The binder, an antibody Fv, covers a largely helical surface of a DNA-binding XRE family transcriptional regulator from Flavobacteriaceae.

Target sequence: MEILRLKDILKSKGITGKDLAEKVDVTPASISNIVQGNSFPKPELLLKISDVLDVDVRELFFPTKDFTPLNGFIEINNEVHRVKSLDDLKRIINIISPTK

Starting binder: VH: QVQLQQSGPELVRPGASVKMSCKASGYSSTRLKIHWVKQRPGQALEWIGMIRRLFDDTTLNQKFRGKATLNVDKSSNTAYMQLSSLTSEDSAVYYCARLAWNHKYWGQGTTLTVSS VL: DIQMTQSPASLSASVGETVTITCRASENVGHSLTWYQQKQGKSPQLLVYNANNLAEGVPSRFSGSGSGTQFSLKINSLQPEDFGGYFCQHSKPGWGTFGGGTKLEVK

Predicted structure:
Amino acid sequence: MEILRLKDILKSKGITGKDLAEKVDVTPASISNIVQGNSFPKPELLLKISDVLDVDVRELFFPTKDFTPLNGFIEINNEVHRVKSLDDLKRIINIISPTK
Amino acid sequence: QVQLQQSGPELVRPGASVKMSCKASGYSSTRLKIHWVKQRPGQALEWIGMIRRLFDDTTLNQKFRGKATLNVDKSSNTAYMQLSSLTSEDSAVYYCARLAWNHKYWGQGTTLTVSS
Amino acid sequence: DIQMTQSPASLSASVGETVTITCRASENVGHSLTWYQQKQGKSPQLLVYNANNLAEGVPSRFSGSGSGTQFSLKINSLQPEDFGGYFCQHSKPGWGTFGGGTKLEVK
Repeated sequence: MEILRLKDILKSKGITGKDLAEKVDVTPASISNIVQGNSFPKPELLLKISDVLDVDVRELFFPTKDFTPLNGFIEINNEVHRVKSLDDLKRIINIISPTK
Repeated sequence: QVQLQQSGPELVRPGASVKMSCKASGYSSTRLKIHWVKQRPGQALEWIGMIRRLFDDTTLNQKFRGKATLNVDKSSNTAYMQLSSLTSEDSAVYYCARLAWNHKYWGQGTTLTVSS
Repeated sequence: DIQMTQSPASLSASVGETVTITCRASENVGHSLTWYQQKQGKSPQLLVYNANNLAEGVPSRFSGSGSGTQFSLKINSLQPEDFGGYFCQHSKPGWGTFGGGTKLEVK
């Protein structure tokens, strides 16, 4: 089960699993197993991975909630509406289309 | 945006000590990790050491044991380096840096002049 | 300690020429090799990380290559702004030493 978003982070940083393994002093097979969700790193290794990749340890995980926080603005009829959640979007949709 | 702001130039006498600072902004204090580097005029960069909050550890180049002491103030997100028993060989520009894998952030440097 | 041997120490070239700078590590450092540019009086600037990855904003005329113990920085078609200092750094296992540097001067 993939619980870590390590594959995506490695791709975005231009780092191979082999390079990461070398930096944290484990085998490439160990990193491959962690990336694929076949094993989970000990706390010390998890922190070393976060340090080498220059990310908060929390960023190593997939979110467990359905939505990420929204933050934006929508202008309707010359009024600005702050959007901070999916419920805010639903409310704004009802403004545009009030009939049910 | 990560930024490293170093303290101003220092003019000191031989035998004295000096303490210079490196204030980090744009990332969490729990991830404070600062390398210190020496560069004499016209010479190569020389790694002094690293201080890291995440593991509460310090690593020094053996050449600088007894010369350099690294500390961090967690409340101000500021790293410090103290150089002791100063000689003319310590006259250099000193950089602090965060040396992440694909991003390198350098301070502007602190010039130290040791003169009698 | 892993020693970094950089060559040449100085190099004269003209605008439009292609130059190559090399670094040799005393031990295998894999791909853990960084190239910097440093203008006089300025802090170092990243050119290449992990041996062959160009840093953001670095012109494509720069390229890094190599692995293990032998590394090169190549600059195609030199521009006036390319003159200055260049040096490498390894970062294995968790700290690094720097190469001695190469001063690239206009001929």

All structures and binding outcomes here are computational estimates, and none has been measured. Binder residues are labelled heavy or light and numbered sequentially along each chain; unlabelled residues belong to the target. Each design is compared with the parent, the best binder up to that point. The starting Fv is the first parent, and it cannot be placed reliably on the target.

Light Asn52Lys produces about the same predicted binding as the parent. The mutation adds a positive charge to CDR-L2, but the binding mode stays uncertain, so neither residue can be assigned a partner. It is not kept.

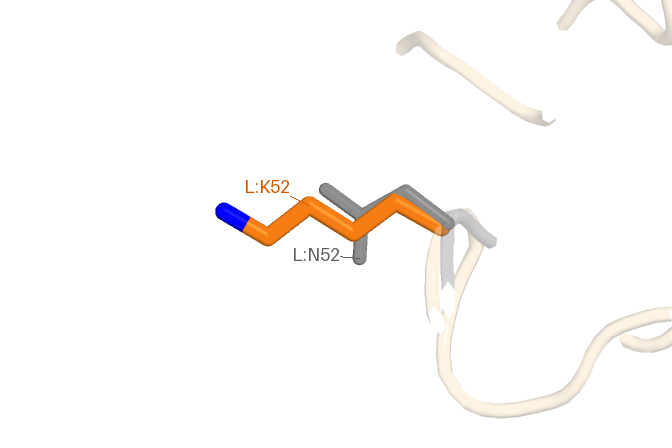
Light Asn52Lys, with no target residue near enough to draw; close-ups show the old side chain in gray, the new in orange and target residues in blue. Each close-up shows one of several predicted models, with close polar atoms joined by dashes; a bond that most other predictions lack is treated as absent in the text.

Following light Pro93Glu, the target is expected to be bound about as well as by the parent. Exchanging a rigid CDR-L3 proline for a flexible acid leaves the pose unresolved, and the proline stays.

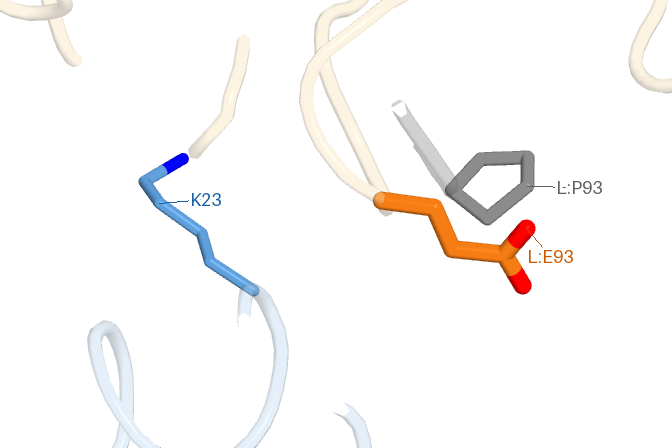
Light Pro93Glu, shown with target Lys23.

With light Ser91Leu, the modelled binder holds the target less firmly. A small hydroxyl side chain in CDR-L3 becomes a larger hydrocarbon, but there are no dependable contacts to explain the loss.

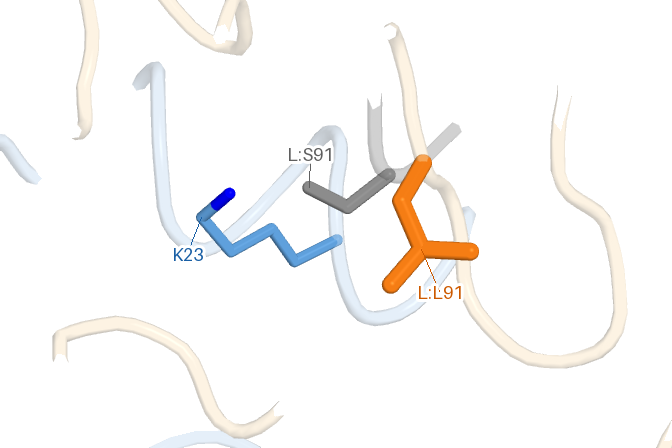
Light Ser91Leu beside target Lys23.

If the parent carries heavy Phe55Ile, it is predicted to bind less strongly. A flat aromatic ring in CDR-H2 gives way to a smaller, branched side chain. Ring shape may matter here, although neither complex is well defined.

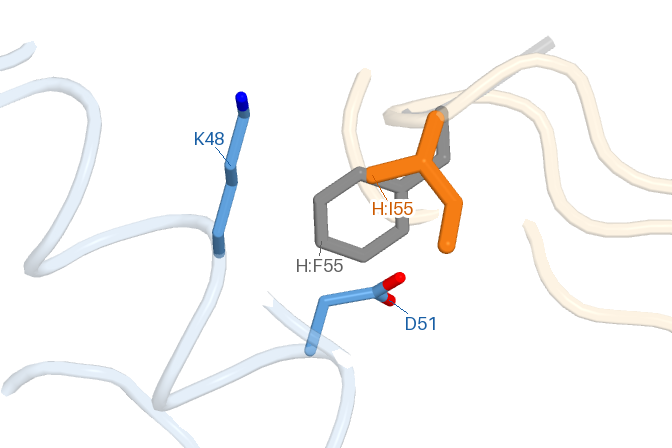
Heavy Phe55Ile with target Lys48 and Asp51, the old binder superimposed on the new pose.

Light His31Asp gives weaker computed binding. It replaces an imidazole in CDR-L1 with a negative charge, and the docking is too uncertain to show which change matters.

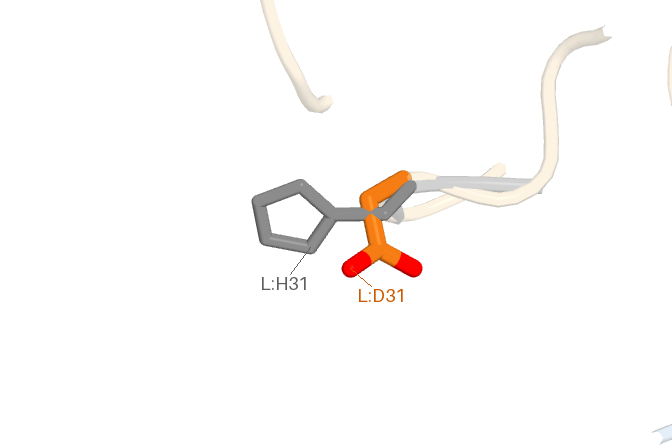
Light His31Asp, with the old binder superimposed on the new pose and no target residue within drawing range.

After heavy Leu54Val, predicted binding falls below that of the parent. Valine keeps this CDR-H2 position hydrophobic but shortens its reach, a possible cause that the unsettled pose cannot confirm.

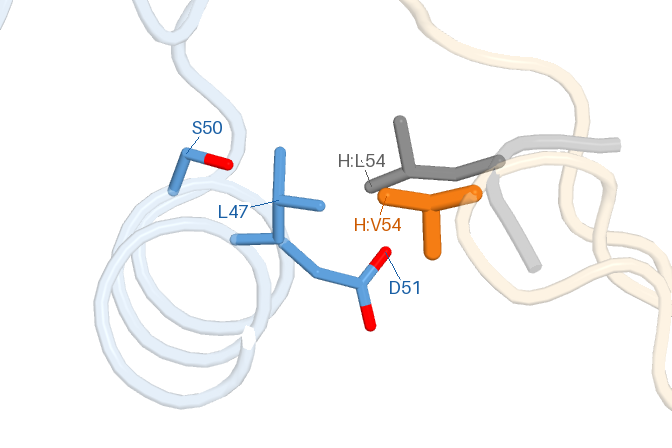
Heavy Leu54Val, shown with target Leu47, Ser50 and Asp51.

With heavy Lys33Tyr, the binder is expected to grip the target less firmly. CDR-H1 loses a positive charge and gains a bulky ring, again without a trustworthy interface to interpret.

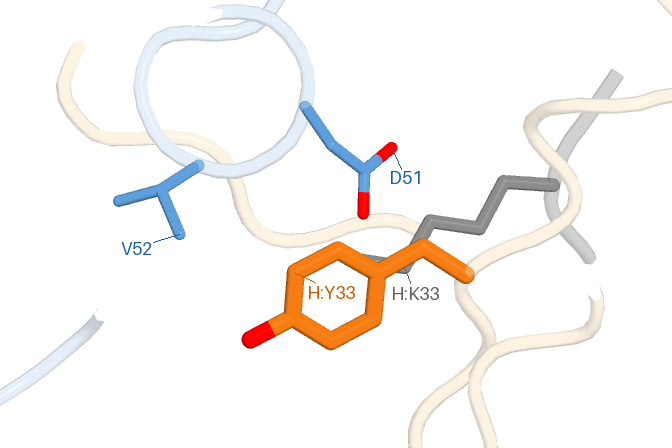
Heavy Lys33Tyr beside target Asp51 and Val52.

If light Ser91Tyr is introduced, the binder is predicted to bind less strongly. Its placement remains ambiguous, but since leucine also does worse than serine, this position may have little room. The starting Fv remains the parent.

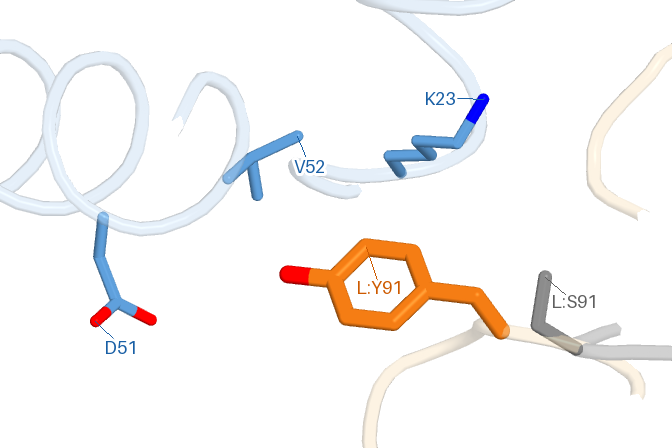
Light Ser91Tyr, shown with target Lys23, Asp51 and Val52.

Light Ser32His produces tighter predicted binding. The complex now has a well-defined pose, in which the new CDR-L1 histidine lies against Asp19, Glu22 and Lys23 and hydrogen-bonds to Glu22. These residues form a charged face on one target helix. Imidazole reaches farther than serine and offers both a flat surface and polar nitrogens, which plausibly anchors the Fv there. This design becomes the parent.

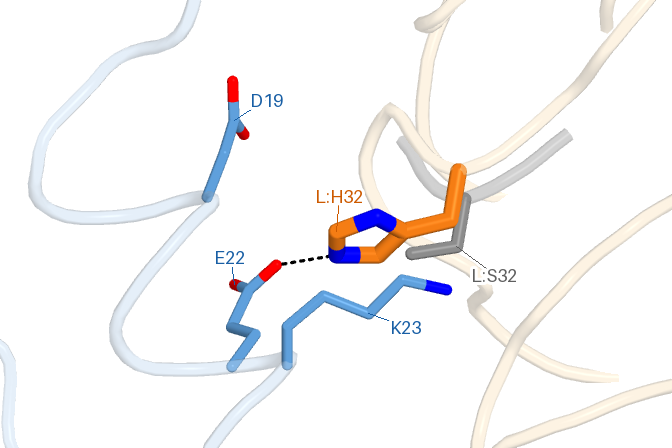
Light Ser32His with target Asp19, Glu22 and Lys23.

Following heavy Phe55Leu, the target is expected to be bound less well than by the new parent. The phenylalanine rests on Leu47 and Asp51, on another helix, whereas the leucine variant no longer docks convincingly. Together with the isoleucine result, this suggests that hydrophobicity alone cannot replace the ring.

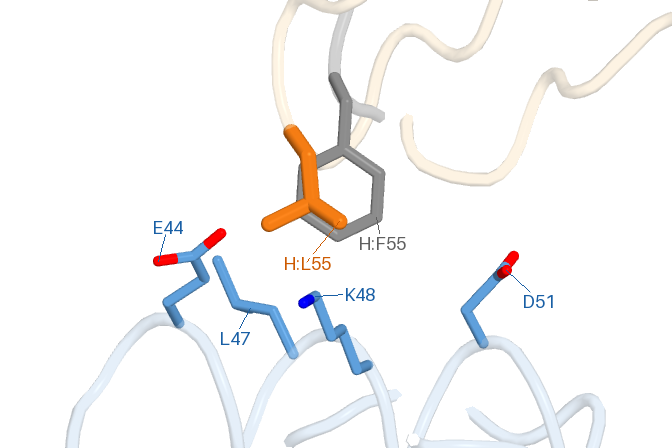
Heavy Phe55Leu, shown with target Glu44, Leu47, Lys48 and Asp51.

With heavy Lys104His, the modelled binder holds the target more firmly. Neither residue at this CDR-H3 position touches the target consistently. Elsewhere, heavy Lys33 gains packing against Asp51 and heavy Arg31 loses its contact with Val55. The benefit is presumably indirect, perhaps through the loop's conformation or charge, and the contacts do not settle the cause. The mutation is carried forward alongside light Ser32His.

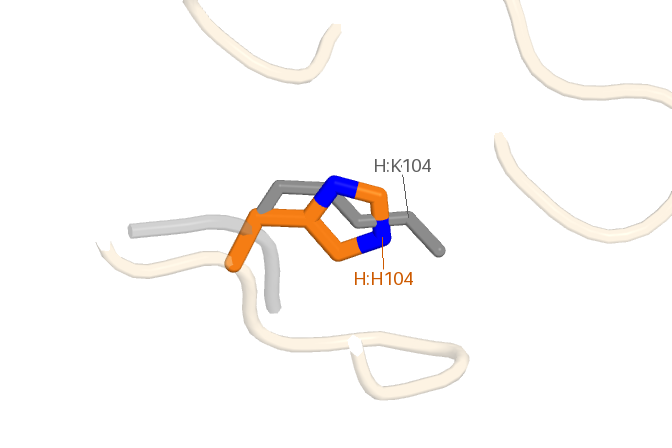
Heavy Lys104His, with no target residue close enough to appear.

If this parent receives heavy Phe55Tyr, it is predicted to bind far less strongly. The phenylalanine now lies against Leu47 and Lys48, and with tyrosine the defined pose is lost. The only addition is a hydroxyl, which may be too bulky or too polar for a site that appears to be lined by leucine and the hydrocarbon part of lysine.

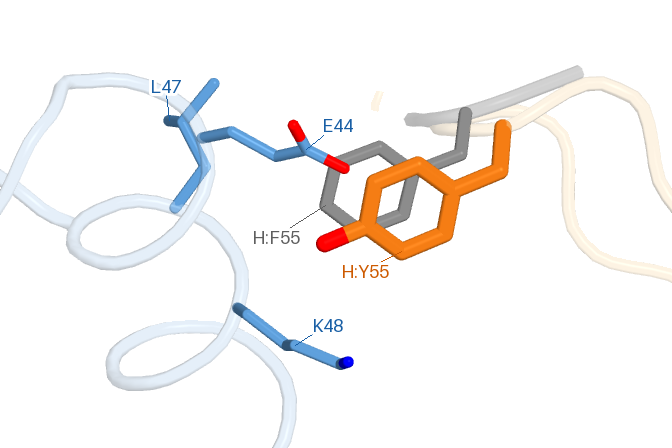
Heavy Phe55Tyr beside target Glu44, Leu47 and Lys48.

Heavy Phe55Trp yields weaker computed binding. The indole keeps the contacts with Leu47 and Lys48 and extends to Asp51, while heavy Lys33 loses its packing on that aspartate. The larger ring may crowd out a useful neighbour, so its extra reach brings no advantage. Phenylalanine is retained.

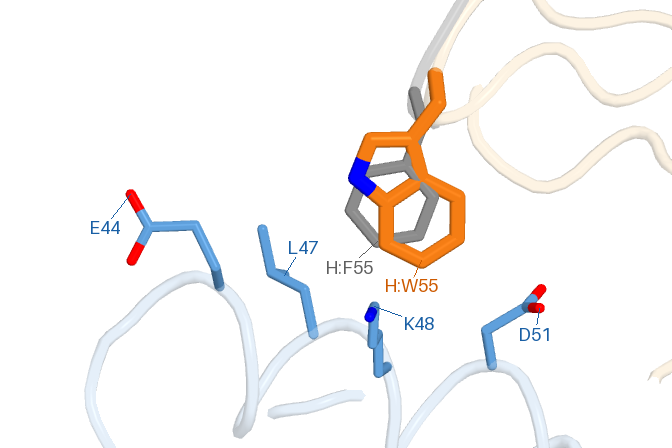
Heavy Phe55Trp, shown with target Glu44, Leu47, Lys48 and Asp51.

Following heavy Trp101Gln, predicted binding is far worse than the parent's. The CDR-H3 tryptophan covers a hydrophobic patch of Ile15, Leu20, Val52 and Leu53, along with neighbouring Asp19 and Lys23. Glutamine retains only Ile15 and Lys23. Light His32 gains a hydrogen bond to Lys23, but light His31 and light Asn50 lose theirs to Asp19, as does the backbone of light Ser91 to Lys23. A polar amide probably suits this patch poorly, and the disturbance appears to spread into the light chain's contacts.

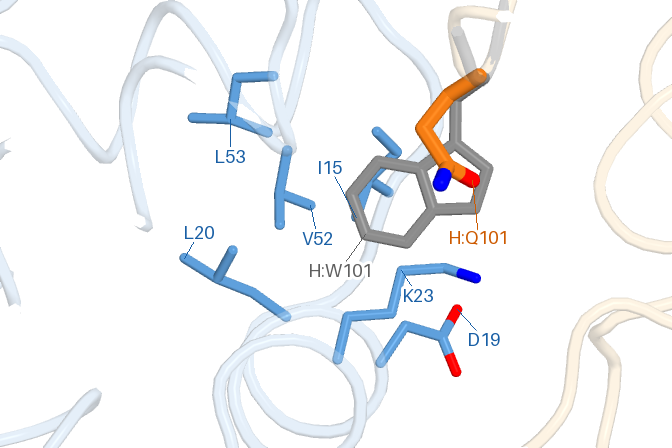
Heavy Trp101Gln with target Ile15, Asp19, Leu20, Lys23, Val52 and Leu53.

With heavy Arg98Ser, the binder is expected to hold the target less firmly. The CDR-H3 arginine forms a salt bridge with Asp54 in a target loop, whereas serine makes no persistent contact. Losing the length and charge needed for that pairing is the likely cause.

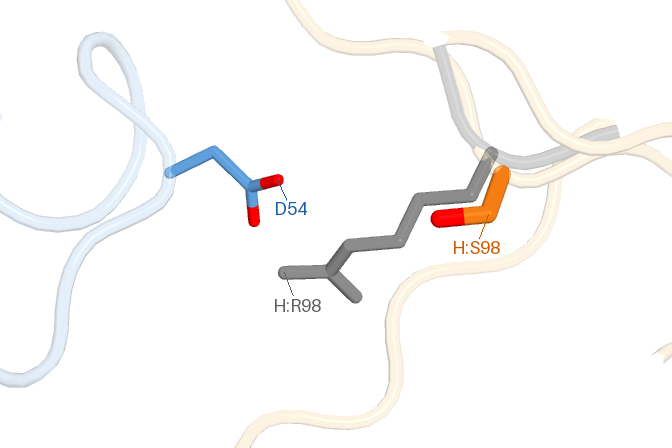
Heavy Arg98Ser beside target Asp54.

If the parent carries light Lys92Arg, it is predicted to bind about as strongly. The CDR-L3 lysine only grazes Glu22, and arginine finds no lasting partner. This position appears peripheral, and lysine stays.

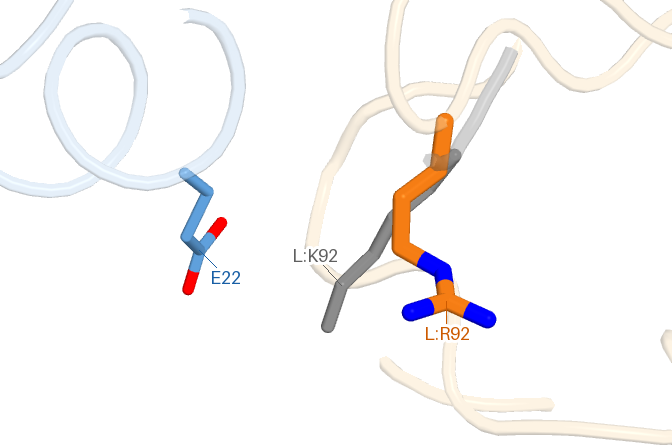
Light Lys92Arg, shown with target Glu22.

Heavy Trp101Leu produces tighter predicted binding. Leucine keeps the tryptophan's contacts with Ile15 and Leu53 and adds Lys13, while giving up Asp19, Leu20, Lys23 and Val52. Light His31 now packs against Asp19, and light His32 and light Asn50 gain hydrogen bonds to Lys23. In exchange, light Ser91 loses its hydrogen bonds to Lys23 and heavy Lys33 its packing on Asp51.

A compact hydrophobic residue may cover enough of the patch while letting the light chain settle against the charged helix. Glutamine is also smaller than tryptophan and also permits the bond from light His32 to Lys23, so nonpolar character is probably what sets leucine apart. The mutation is kept.

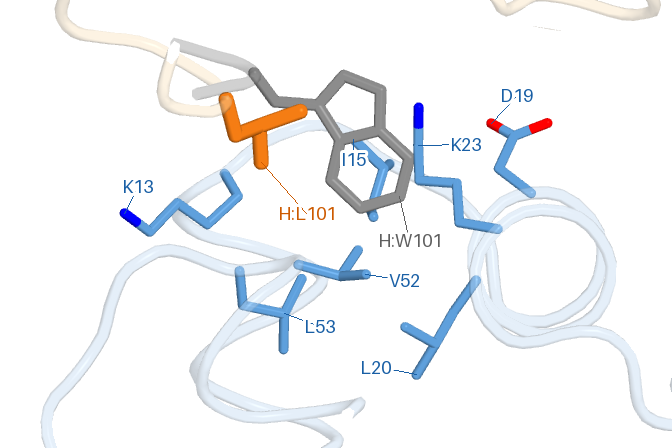
Heavy Trp101Leu with target Lys13, Ile15, Asp19, Leu20, Lys23, Val52 and Leu53.

The best design overall is light Ser32His + heavy Lys104His + heavy Trp101Leu. It is predicted to bind far better than the starting Fv, and its interface is modelled with confidence.

Final binder: VH: QVQLQQSGPELVRPGASVKMSCKASGYSSTRLKIHWVKQRPGQALEWIGMIRRLFDDTTLNQKFRGKATLNVDKSSNTAYMQLSSLTSEDSAVYYCARLALNHHYWGQGTTLTVSS VL: DIQMTQSPASLSASVGETVTITCRASENVGHHLTWYQQKQGKSPQLLVYNANNLAEGVPSRFSGSGSGTQFSLKINSLQPEDFGGYFCQHSKPGWGTFGGGTKLEVK

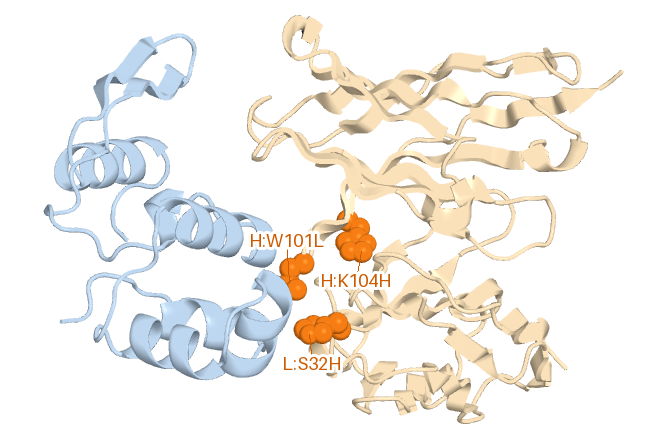
The final complex, with the target in pale blue, the binder in pale orange and side chains that differ from the start as orange spheres.

The predictions favor a binder that places compact hydrophobic side chains among polar and charged partners. Heavy position 101 does best with leucine, against Lys13, Ile15 and Leu53. Heavy Phe55, on Leu47 and Lys48, outperforms every replacement tried, and heavy Leu54 lies beside it on Leu47 and Asp51. The target's acids call for long basic side chains: heavy Lys33 and heavy Arg52 form salt bridges with Asp51, and heavy Arg98 with Asp54.

The helix bearing Asp19, Glu22 and Lys23 is best met by neutral hydrogen-bonding side chains, chiefly light His32, supported by light His31 and light Asn50. Heavy Asn102, light Tyr49 and light Asn53 add hydrogen bonds around Lys13 and Gly14, although these positions are untested. Histidine is preferred to lysine at heavy 104 despite having no steady target contact.

The models disfavor a polar amide at heavy 101, an added hydroxyl or altered ring size at heavy 55, and removal of the arginine at heavy 98. On weaker evidence, from designs without a settled pose, they also disfavor bulk at light 91, an acid at light 31, a shorter side chain at heavy 54 and tyrosine in place of heavy Lys33.